Engineer: The surface our nanobody covers is a loop and its neighbouring strands on a bacterial DUF6883 domain-containing protein. Numbering is sequential along each chain, without an antibody scheme.

Target: MKLPNAESAFVDINKLRSYSLNANHPRGKHKARLFSSILGFNAANAEELKTILLAAAQQYDATLKLPSEYGDRYVIDFPITRLQNSAIIRSSWIIRLTENFPRLTSCYIIRR

Starting nanobody: ELQLVESGGGLVQAGGSLTVSCAASGRTFSTLTFGWSRQAPGKERELVAGINPSGRTQYADSVKGRFTISRDNAKNTLYLQMNSLKPEDTAMYYCAAEDPDDDPDDDDEDYVYWGQGTQVTVSG

Computed backbone of the complex, before any changes:
């Protein structure tokens, strides 16, 4: 299925920098370190990752996640090759009941 | 510990109907989010229906209008009513459960509890 309203998808660059790409975050640091070591993403080039995530939201199929009290949730897994490494990025999206566009909630490298 | 046991699978003719059930125990049923996933041979598992604690439902495009998820909090039972069944609906059907999400902006790896599955076979 396609991510609903994918052309209006939103990525908060500050959360991407402070959580997903923050190697010092108490809960996200191991995921951030994989982004850096495998694909070379960090806070300094977060805009490139945001552009990739927004493009992937329109290009790849989404799967349903169990719904939350806050809205409908979706996952998009997509391949990427960078710095001579290949990875699958898992991105999670929500359409909040109070909004009408998908908002990135998390992303990280899944192995394989 | 949460336990999920599916039942009600079987052989059904195309165009027919079938209800599958999932009995849940070991946790407070009314606070959980539930869903039904299916896996056909050679395919990845896919979530086809979900229902949250407040009763809001969501369906995959492939089953919209044909399948209905429901929950009975008094009986600790989740249901999937499947109508207008097609051969492509043939799969092992799994009950899924998840603790409620307490932060809409923090979607770290959620833990999903799974049942053992019940087979649904639709013959043409």
């Amino acid at each position: 299925m396609k991510l609903p309203n994918a052309e209006s998808a939103f990525v908060d660059i500050n959360k991407l920098r402070s959580y997903s790409l923050n190697a010092n975050h108490p809960r996200g640091k191991h995921k951030a370190r994989l982004f850096s070591s495998i694909l070379g993403f960090n806070a300094a080039n977060a805009e490139e990752l945001k552009t990739i995530l927004l493009a992937a939201a329109q290009q790849y199929d989404a799967t349903l996640k169990l719904p939350s009290e806050y809205g409908d949730r979706y996952v998009i897994d997509f391949p990427i090759t960078r710095l001579q490494n290949s990875a699958i990025i898992r991105s999670s999206w929500i359409i909040r009941l109070t909004e009408n566009f998908p908002r990135l909630t998390s992303c990280y490298i899944i192995r394989r | 510990e949460l336990q999920l046991v599916e039942s009600g699978g079987g052989l059904v003719q195309a165009g027919g109907s079938l209800t599958v059930s999932c009995a849940a125990s070991g946790r407070t049923f009314s606070t959980l989010t539930f869903g039904w996933s299916r896996q056909a041979p050679g395919k990845e598992r896919e979530l086809v229906a979900g229902i949250n604690p407040s009763g809001r439902t969501q369906y995959a495009d492939s089953v919209k209008g044909r399948f209905t998820i429901s929950r009975d909090n008094a009986k600790n039972t989740l249901y999937l009513q499947m109508n207008s069944l097609k051969p492509e609906d043939t799969a092992m059907y799994y009950c899924a459960a998840e603790d409620p999400d307490d932060d809409p902006d923090d979607d770290d790896e959620d833990y999903v509890y799974w049942g053992q599955g019940t087979q649904v076979t639709v013959s043409g």

Analyst: All structures and effects on binding here are computed, not measured. Each variant mutates the parent, meaning the best binder so far, and is compared with it.

Engineer: What does p.Gly50Leu do in CDR2?

Analyst: It gives a large predicted loss. Gly50 grazes target Pro67, and with leucine the binder has no reliable pose. There may be too little room for a side chain.

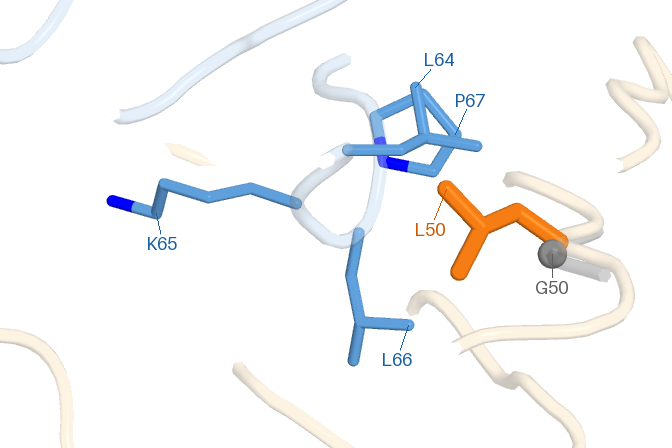
The p.Gly50Leu site, with the old residue gray, the new one orange and target Leu64 to Pro67 blue. These views use one predicted model apiece and draw its polar contacts as dashes; the text goes by what most predictions agree on, which may be fewer bonds.

Engineer: And p.Asn52His, in the same loop?

Analyst: It is predicted to be helpful, and this variant becomes the parent. Asn52 lies against target Pro67 and Glu69, hydrogen-bonding to Glu69 and the Ser68 backbone. Histidine rests against all three without those bonds, and binder Ser54 also loses its bonds to Glu69. The ring may fit the loop's shape better.

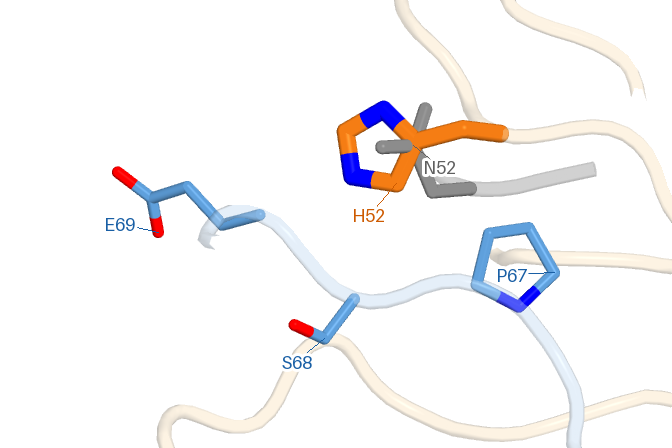
Mutation p.Asn52His beside target Pro67, Ser68 and Glu69.

Engineer: What about p.Asp103Ser in CDR3?

Analyst: It is predicted to be harmless, with no gain, so the parent stays. Either residue only brushes target Tyr70. Elsewhere, salt bridges to target Arg27 appear and a hydrogen bond to target Tyr74 disappears.

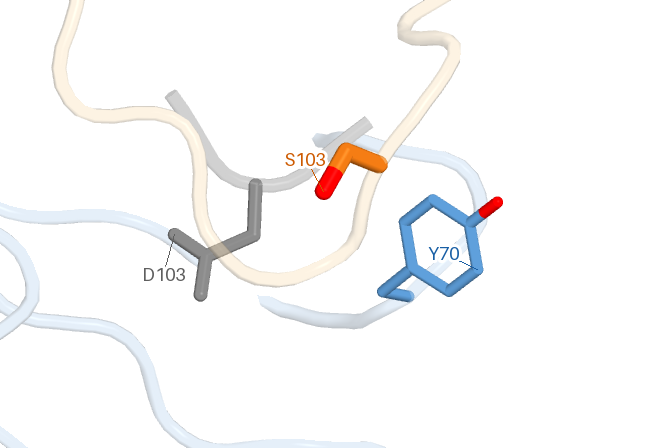
Mutation p.Asp103Ser near target Tyr70, with the old binder laid onto the new pose.

Engineer: How do p.Phe34His, p.Asp101Pro, p.Asp105Gly and p.Asp107Asn fare together?

Analyst: The predicted loss is large, and the binder cannot be placed confidently. These positions touch the target lightly at most in this parent, so contacts don't explain it. Phe34 in CDR1 may support the fold, or proline and glycine may reshape CDR3.

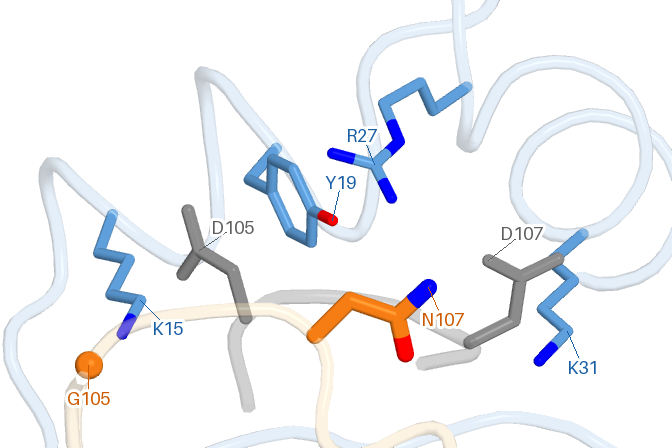
Mutations p.Asp107Asn and p.Asp105Gly laid onto the parent's pose, near target Lys15, Tyr19, Arg27 and Lys31.

Engineer: What of p.Gln58His in CDR2?

Analyst: It is predicted to be neutral and is not kept. Like glutamine, histidine lies against target Leu64 and Asp72 and hydrogen-bonds to Tyr74. Its extra packing against that tyrosine brings no evident benefit.

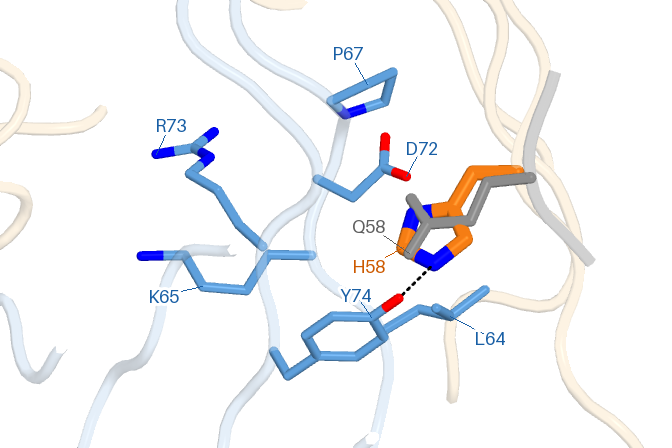
Mutation p.Gln58His among target Leu64, Asp72 and Tyr74.

Engineer: And p.His52Thr, p.Ser54Gly, p.Asp103Ser and p.Glu109Asp?

Analyst: That is a predicted gain, and all four carry forward. Thr52 keeps histidine's packing and adds a hydrogen bond to target Glu69. Gly54 bonds to that glutamate through its backbone, where serine had no stable contact. In CDR3, Asp109 packs against and hydrogen-bonds to target Tyr108, which Glu109 only grazed, while Ser103 stays peripheral. Binder Asp102 also gains a backbone bond to target Tyr70, and binder Pro104 meets target Arg96. The added bonds plausibly help, but no single mutation can take the credit.

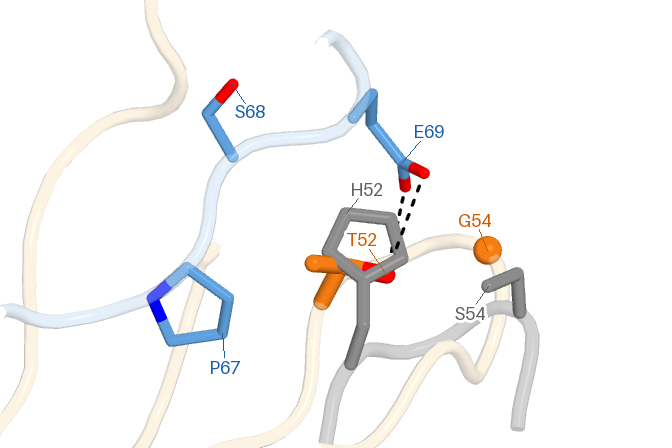
Mutations p.His52Thr and p.Ser54Gly beside target Pro67, Ser68 and Glu69.

Engineer: What happens with p.Asp107Thr in CDR3?

Analyst: The prediction is essentially unchanged, so the parent stays. Threonine keeps aspartate's contact with target Tyr19 and adds one with Lys15, suggesting that the charge here is dispensable.

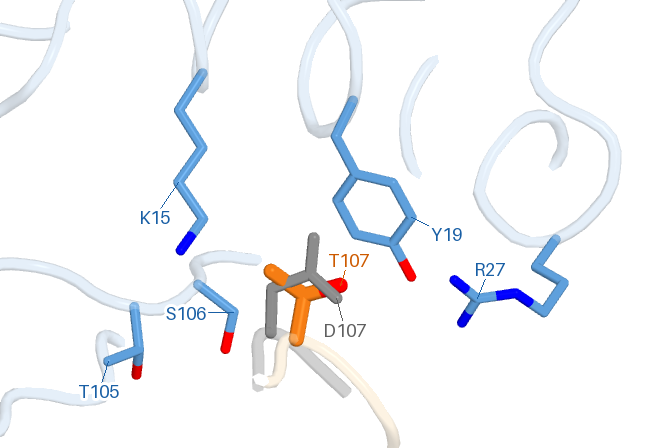
Mutation p.Asp107Thr near target Lys15 and Tyr19.

Engineer: Consider p.Thr52Phe, p.Pro53Asn, p.Arg56Phe and p.Pro104Met.

Analyst: They are predicted to be very harmful, leaving no dependable pose. In the parent's CDR2, Arg56 forms a salt bridge with target Asp72, bonds to the Ser68 and Gly71 backbones, and lies against Leu97. Phenylalanine cannot supply those polar interactions. However, the contacts of binder Thr52 and Pro104 are also at stake, so the cause is unresolved.

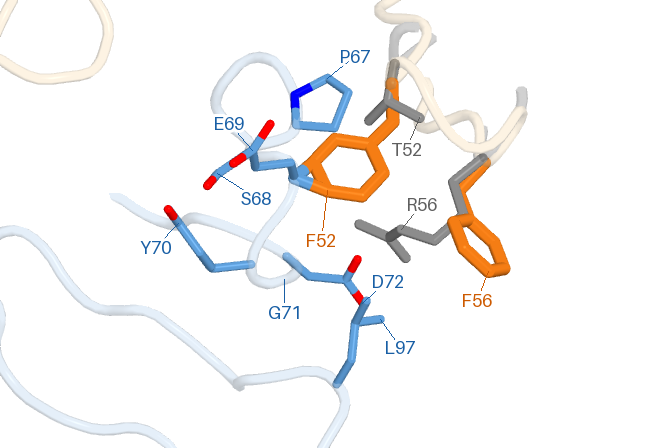
Mutations p.Arg56Phe and p.Thr52Phe beside target Pro67 to Asp72 and Leu97.

Engineer: And p.Arg56Phe with p.Tyr59Trp, p.Asp102Tyr and p.Asp109Leu?

Analyst: Again there is a large predicted loss, with no trustworthy placement. Besides removing the arginine, this variant removes the side chain that bonds to target Tyr108 and alters the residue whose backbone bonds to target Tyr70. Binder Tyr59 has little contact to lose. Arg56 is a shared suspect, though not isolated.

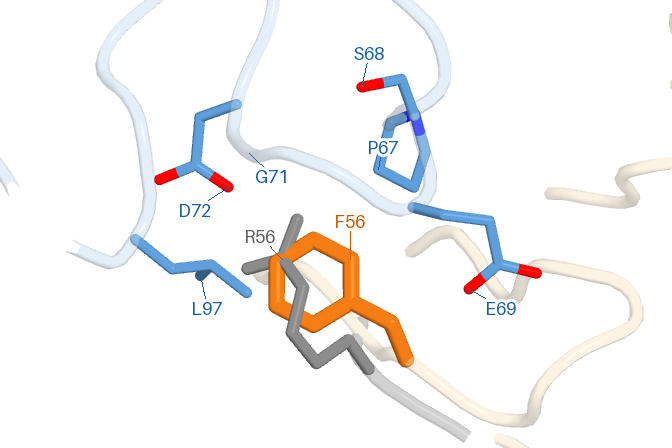
Mutation p.Arg56Phe near target Ser68, Gly71, Asp72 and Leu97.

Engineer: How about p.Pro53Gly, p.Gly54Asn, p.Asp106Arg and p.Val112Ile?

Analyst: They are predicted to be harmless but are not adopted. Positions 53 and 54 lose touch with target Glu69, and Arg106 brings a like charge near target Arg73. Meanwhile, Ile112 settles against target Leu66, which valine hardly reached, and binder Asp110 pairs with target Lys65. These effects may cancel.

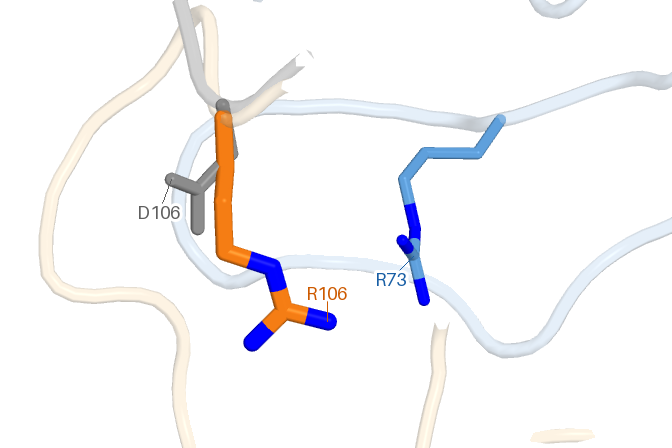
Mutation p.Asp106Arg near target Arg73.

Engineer: What do p.Arg56Gln, p.Tyr59Val, p.Glu98Met and p.Val112Glu do?

Analyst: They bring a large predicted loss, and the pose becomes uncertain. Neutral replacements cannot preserve the salt bridges from Arg56 to target Asp72 and from CDR3's Glu98 to target Arg73. The other two positions make only glancing contact in the parent, but may still contribute.

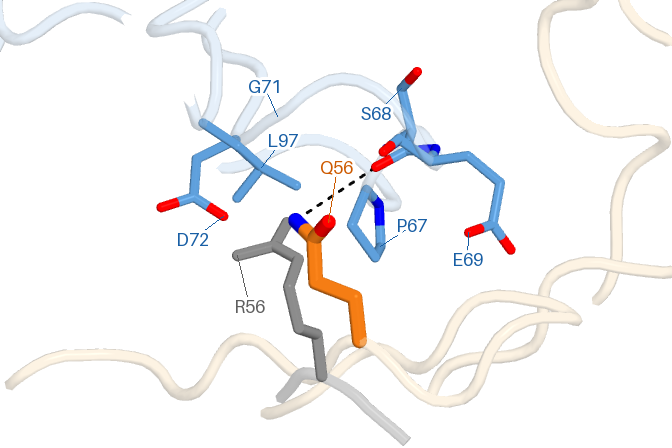
Mutation p.Arg56Gln near target Ser68, Gly71 and Asp72.

Engineer: And p.Gly50Asn, p.Asp101Ala, p.Asp102Glu and p.Pro104Leu?

Analyst: This set is predicted to be very harmful, with no reliable pose. The parent's Asp101, Asp102 and Pro104 all engage target Tyr70, and Asp101 also pairs with target Arg73. Disturbing them could matter, but crowding at position 50 might suffice, given the leucine result.

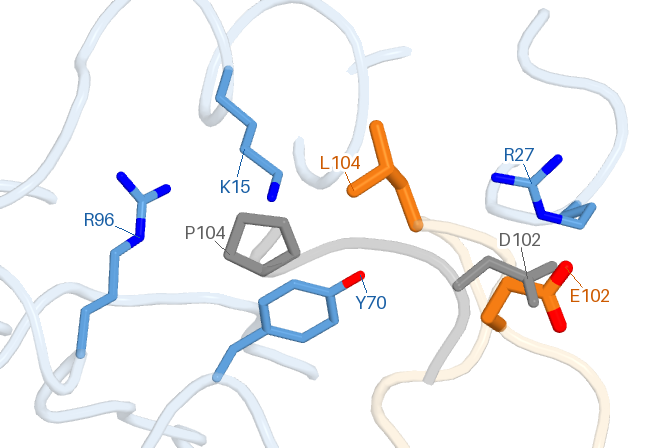
Mutations p.Pro104Leu and p.Asp102Glu laid onto the parent's pose, near target Tyr70 and Arg96.

Engineer: What about p.Ile51Asn in CDR2?

Analyst: No real change is predicted, and the parent stands. Both residues merely skim target Pro67, so the interface seems indifferent to this swap. Binder Gln58 trades its hydrogen bond with target Tyr74 for one with Asp72.

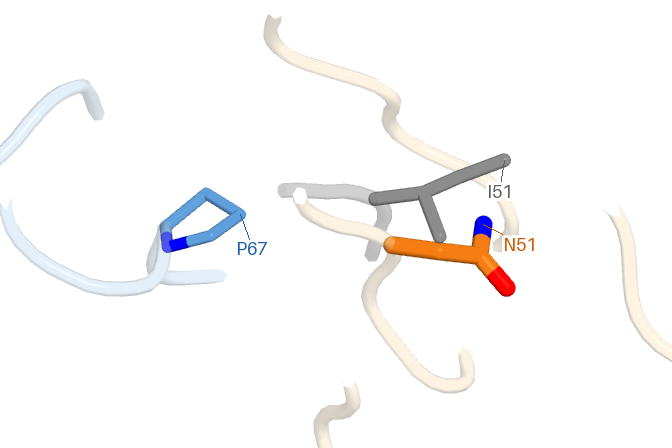
Mutation p.Ile51Asn near target Pro67.

Engineer: And p.Asp105Tyr in CDR3?

Analyst: It is predicted to be neutral and is left behind. Aspartate's salt bridge with target Arg96 gives way to tyrosine lying against target Arg27. Other CDR3 contacts shift too, with losses at target Leu66, Tyr70 and Arg73 perhaps offset by gains at Tyr19 and Lys65.

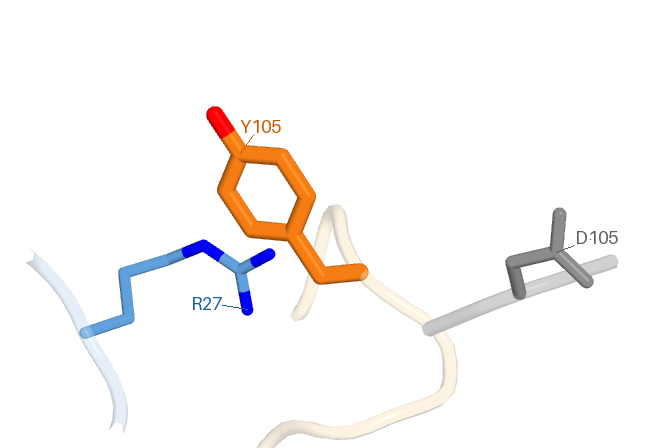
Mutation p.Asp105Tyr near target Arg27, with the old binder laid onto the new pose.

Engineer: Suppose p.Asp105Tyr comes with p.Pro53Phe, p.Asp101Leu and p.Asp108Gln.

Analyst: The combination is predicted to be harmless, without displacing the parent. The three aspartates give up salt bridges to target Arg96, Arg73 and Arg27. However, binder Asp106 now pairs with target Lys15 and Arg96, and Phe53 gains packing and a backbone bond to target Glu69. This acidic CDR3 seems able to substitute one carboxylate for another.

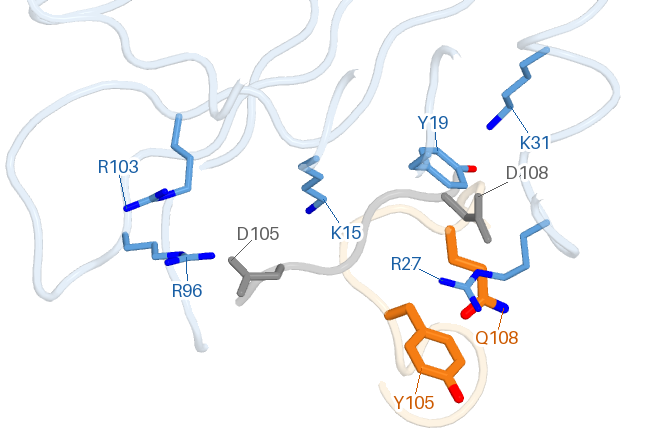
Mutations p.Asp108Gln and p.Asp105Tyr near target Lys15, Arg27 and Arg96.

Engineer: What of p.Gln58Leu, p.Glu98Arg, p.Asp101Pro and p.Asp107Val?

Analyst: The prediction stays about level, so none is kept. Leu58 loses the hydrogen bond to target Tyr74 but adds contact with Pro67, and Val107 still meets target Tyr19. Positions 98 and 101 both lose their salt bridges to target Arg73, and Arg98 even puts a positive charge beside it. Those bridges therefore look dispensable.

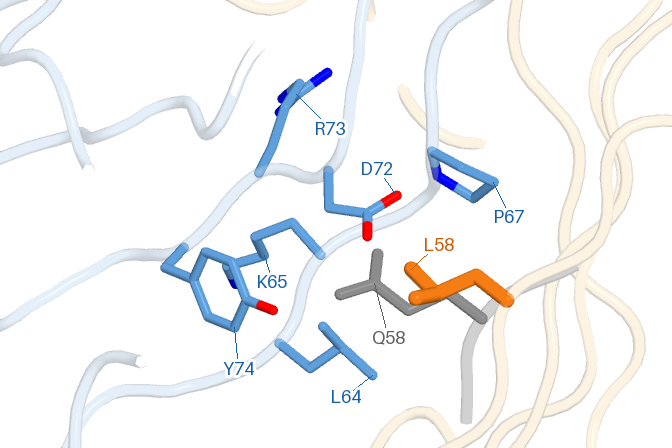
Mutation p.Gln58Leu among target Leu64, Pro67, Asp72 and Tyr74.

Engineer: How do p.Glu98Asp, p.Asp105Arg, p.Asp106Glu and p.Asp109Glu compare?

Analyst: They give a predicted loss. The shorter Asp98 scarcely reaches target Leu66 and Arg73, and Arg105 forfeits the bridge to target Arg96. Glu106 takes over that bridge, while Glu109 keeps target Tyr108 and adds a bridge to Lys31. Elsewhere, binder Asp101 and Asp102 lose their bonds to target Arg73 and Tyr70. The new charge pairs apparently cannot make up for the combined disruption.

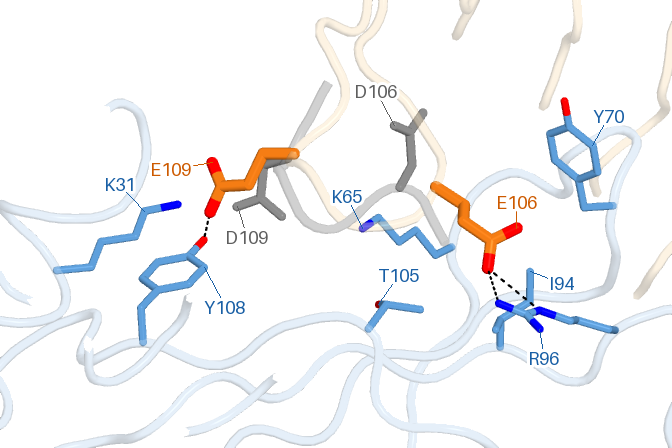
Mutations p.Asp109Glu and p.Asp106Glu near target Lys31, Ile94, Arg96 and Tyr108.

Engineer: And p.Pro104Tyr alone?

Analyst: It is predicted to be harmful. Proline nestles against target Tyr70 and Arg96, whereas tyrosine finds no lasting contact. Binder Asp101, Asp102 and Asp105 also lose their bonds to the target, suggesting that the compact, rigid proline helps position its neighbours.

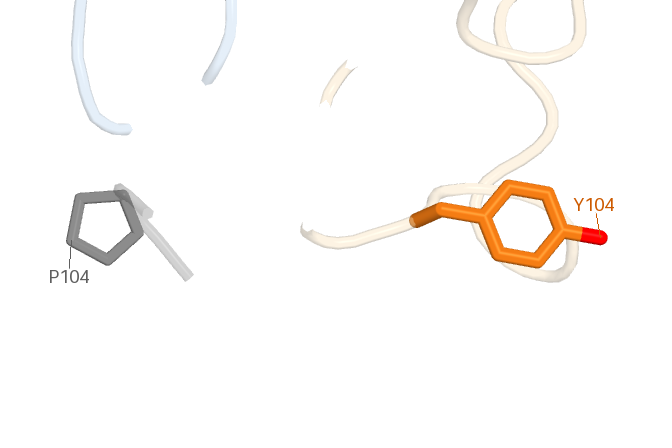
Mutation p.Pro104Tyr, with the old binder laid onto the new pose and no target residue close enough to draw.

Engineer: What about p.Gly50Ile, p.Thr52Ile, p.Ser103Arg and p.Asp107Tyr?

Analyst: A large loss is predicted, with no credible pose. Ile52 lacks threonine's hydroxyl for bonding to target Glu69, and positions 103 and 107 gain bulk near target Tyr70 and Tyr19. The effects cannot be separated, but crowding at position 50 fits all three replacements of that glycine.

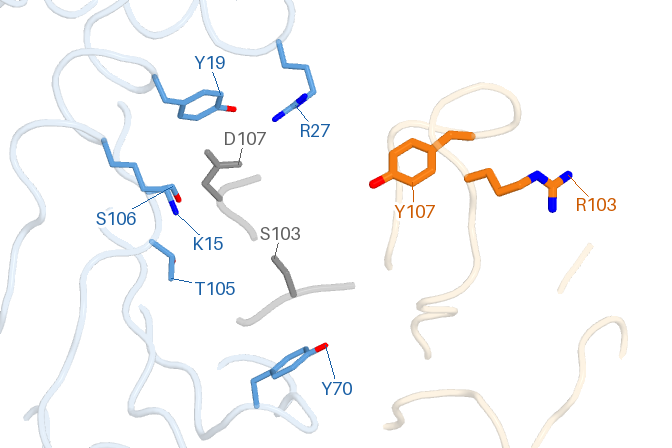
Mutations p.Asp107Tyr and p.Ser103Arg laid onto the parent's pose, near target Tyr19 and Tyr70.

Engineer: Which design comes out best overall?

Analyst: The one carrying p.Asn52Thr, p.Ser54Gly, p.Asp103Ser and p.Glu109Asp relative to the start. Its predicted gain is large, though its modelled interface is only moderately confident.

Final nanobody: ELQLVESGGGLVQAGGSLTVSCAASGRTFSTLTFGWSRQAPGKERELVAGITPGGRTQYADSVKGRFTISRDNAKNTLYLQMNSLKPEDTAMYYCAAEDPDDSPDDDDDDYVYWGQGTQVTVSG

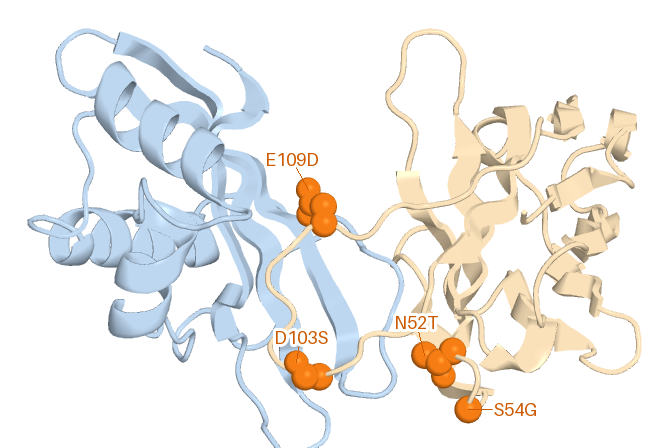
The whole final complex, with the target pale blue, the binder pale orange and side chains that differ from the start as orange spheres.

Engineer: So what does this target want from a binder?

Analyst: The predictions favor a close fit around target Leu64 to Tyr74. Binder Thr33 and framework Leu47 cover its leucines and proline. In CDR2, the favored arrangement has glycine at 50, Thr52 and the Gly54 backbone bonding to target Glu69, and Arg56 reaching target Asp72 and the nearby backbone. Position 58 accepts several side chains that preserve its packing.

In CDR3, they favor Pro104 against target Tyr70 and Arg96, Asp109 at target Tyr108, and acidic residues facing the target's basic ones, although individual salt bridges appear exchangeable. They argue against adding a side chain at 50, putting a bulky residue at 104 or removing Arg56, though the case for that arginine rests on combined mutations.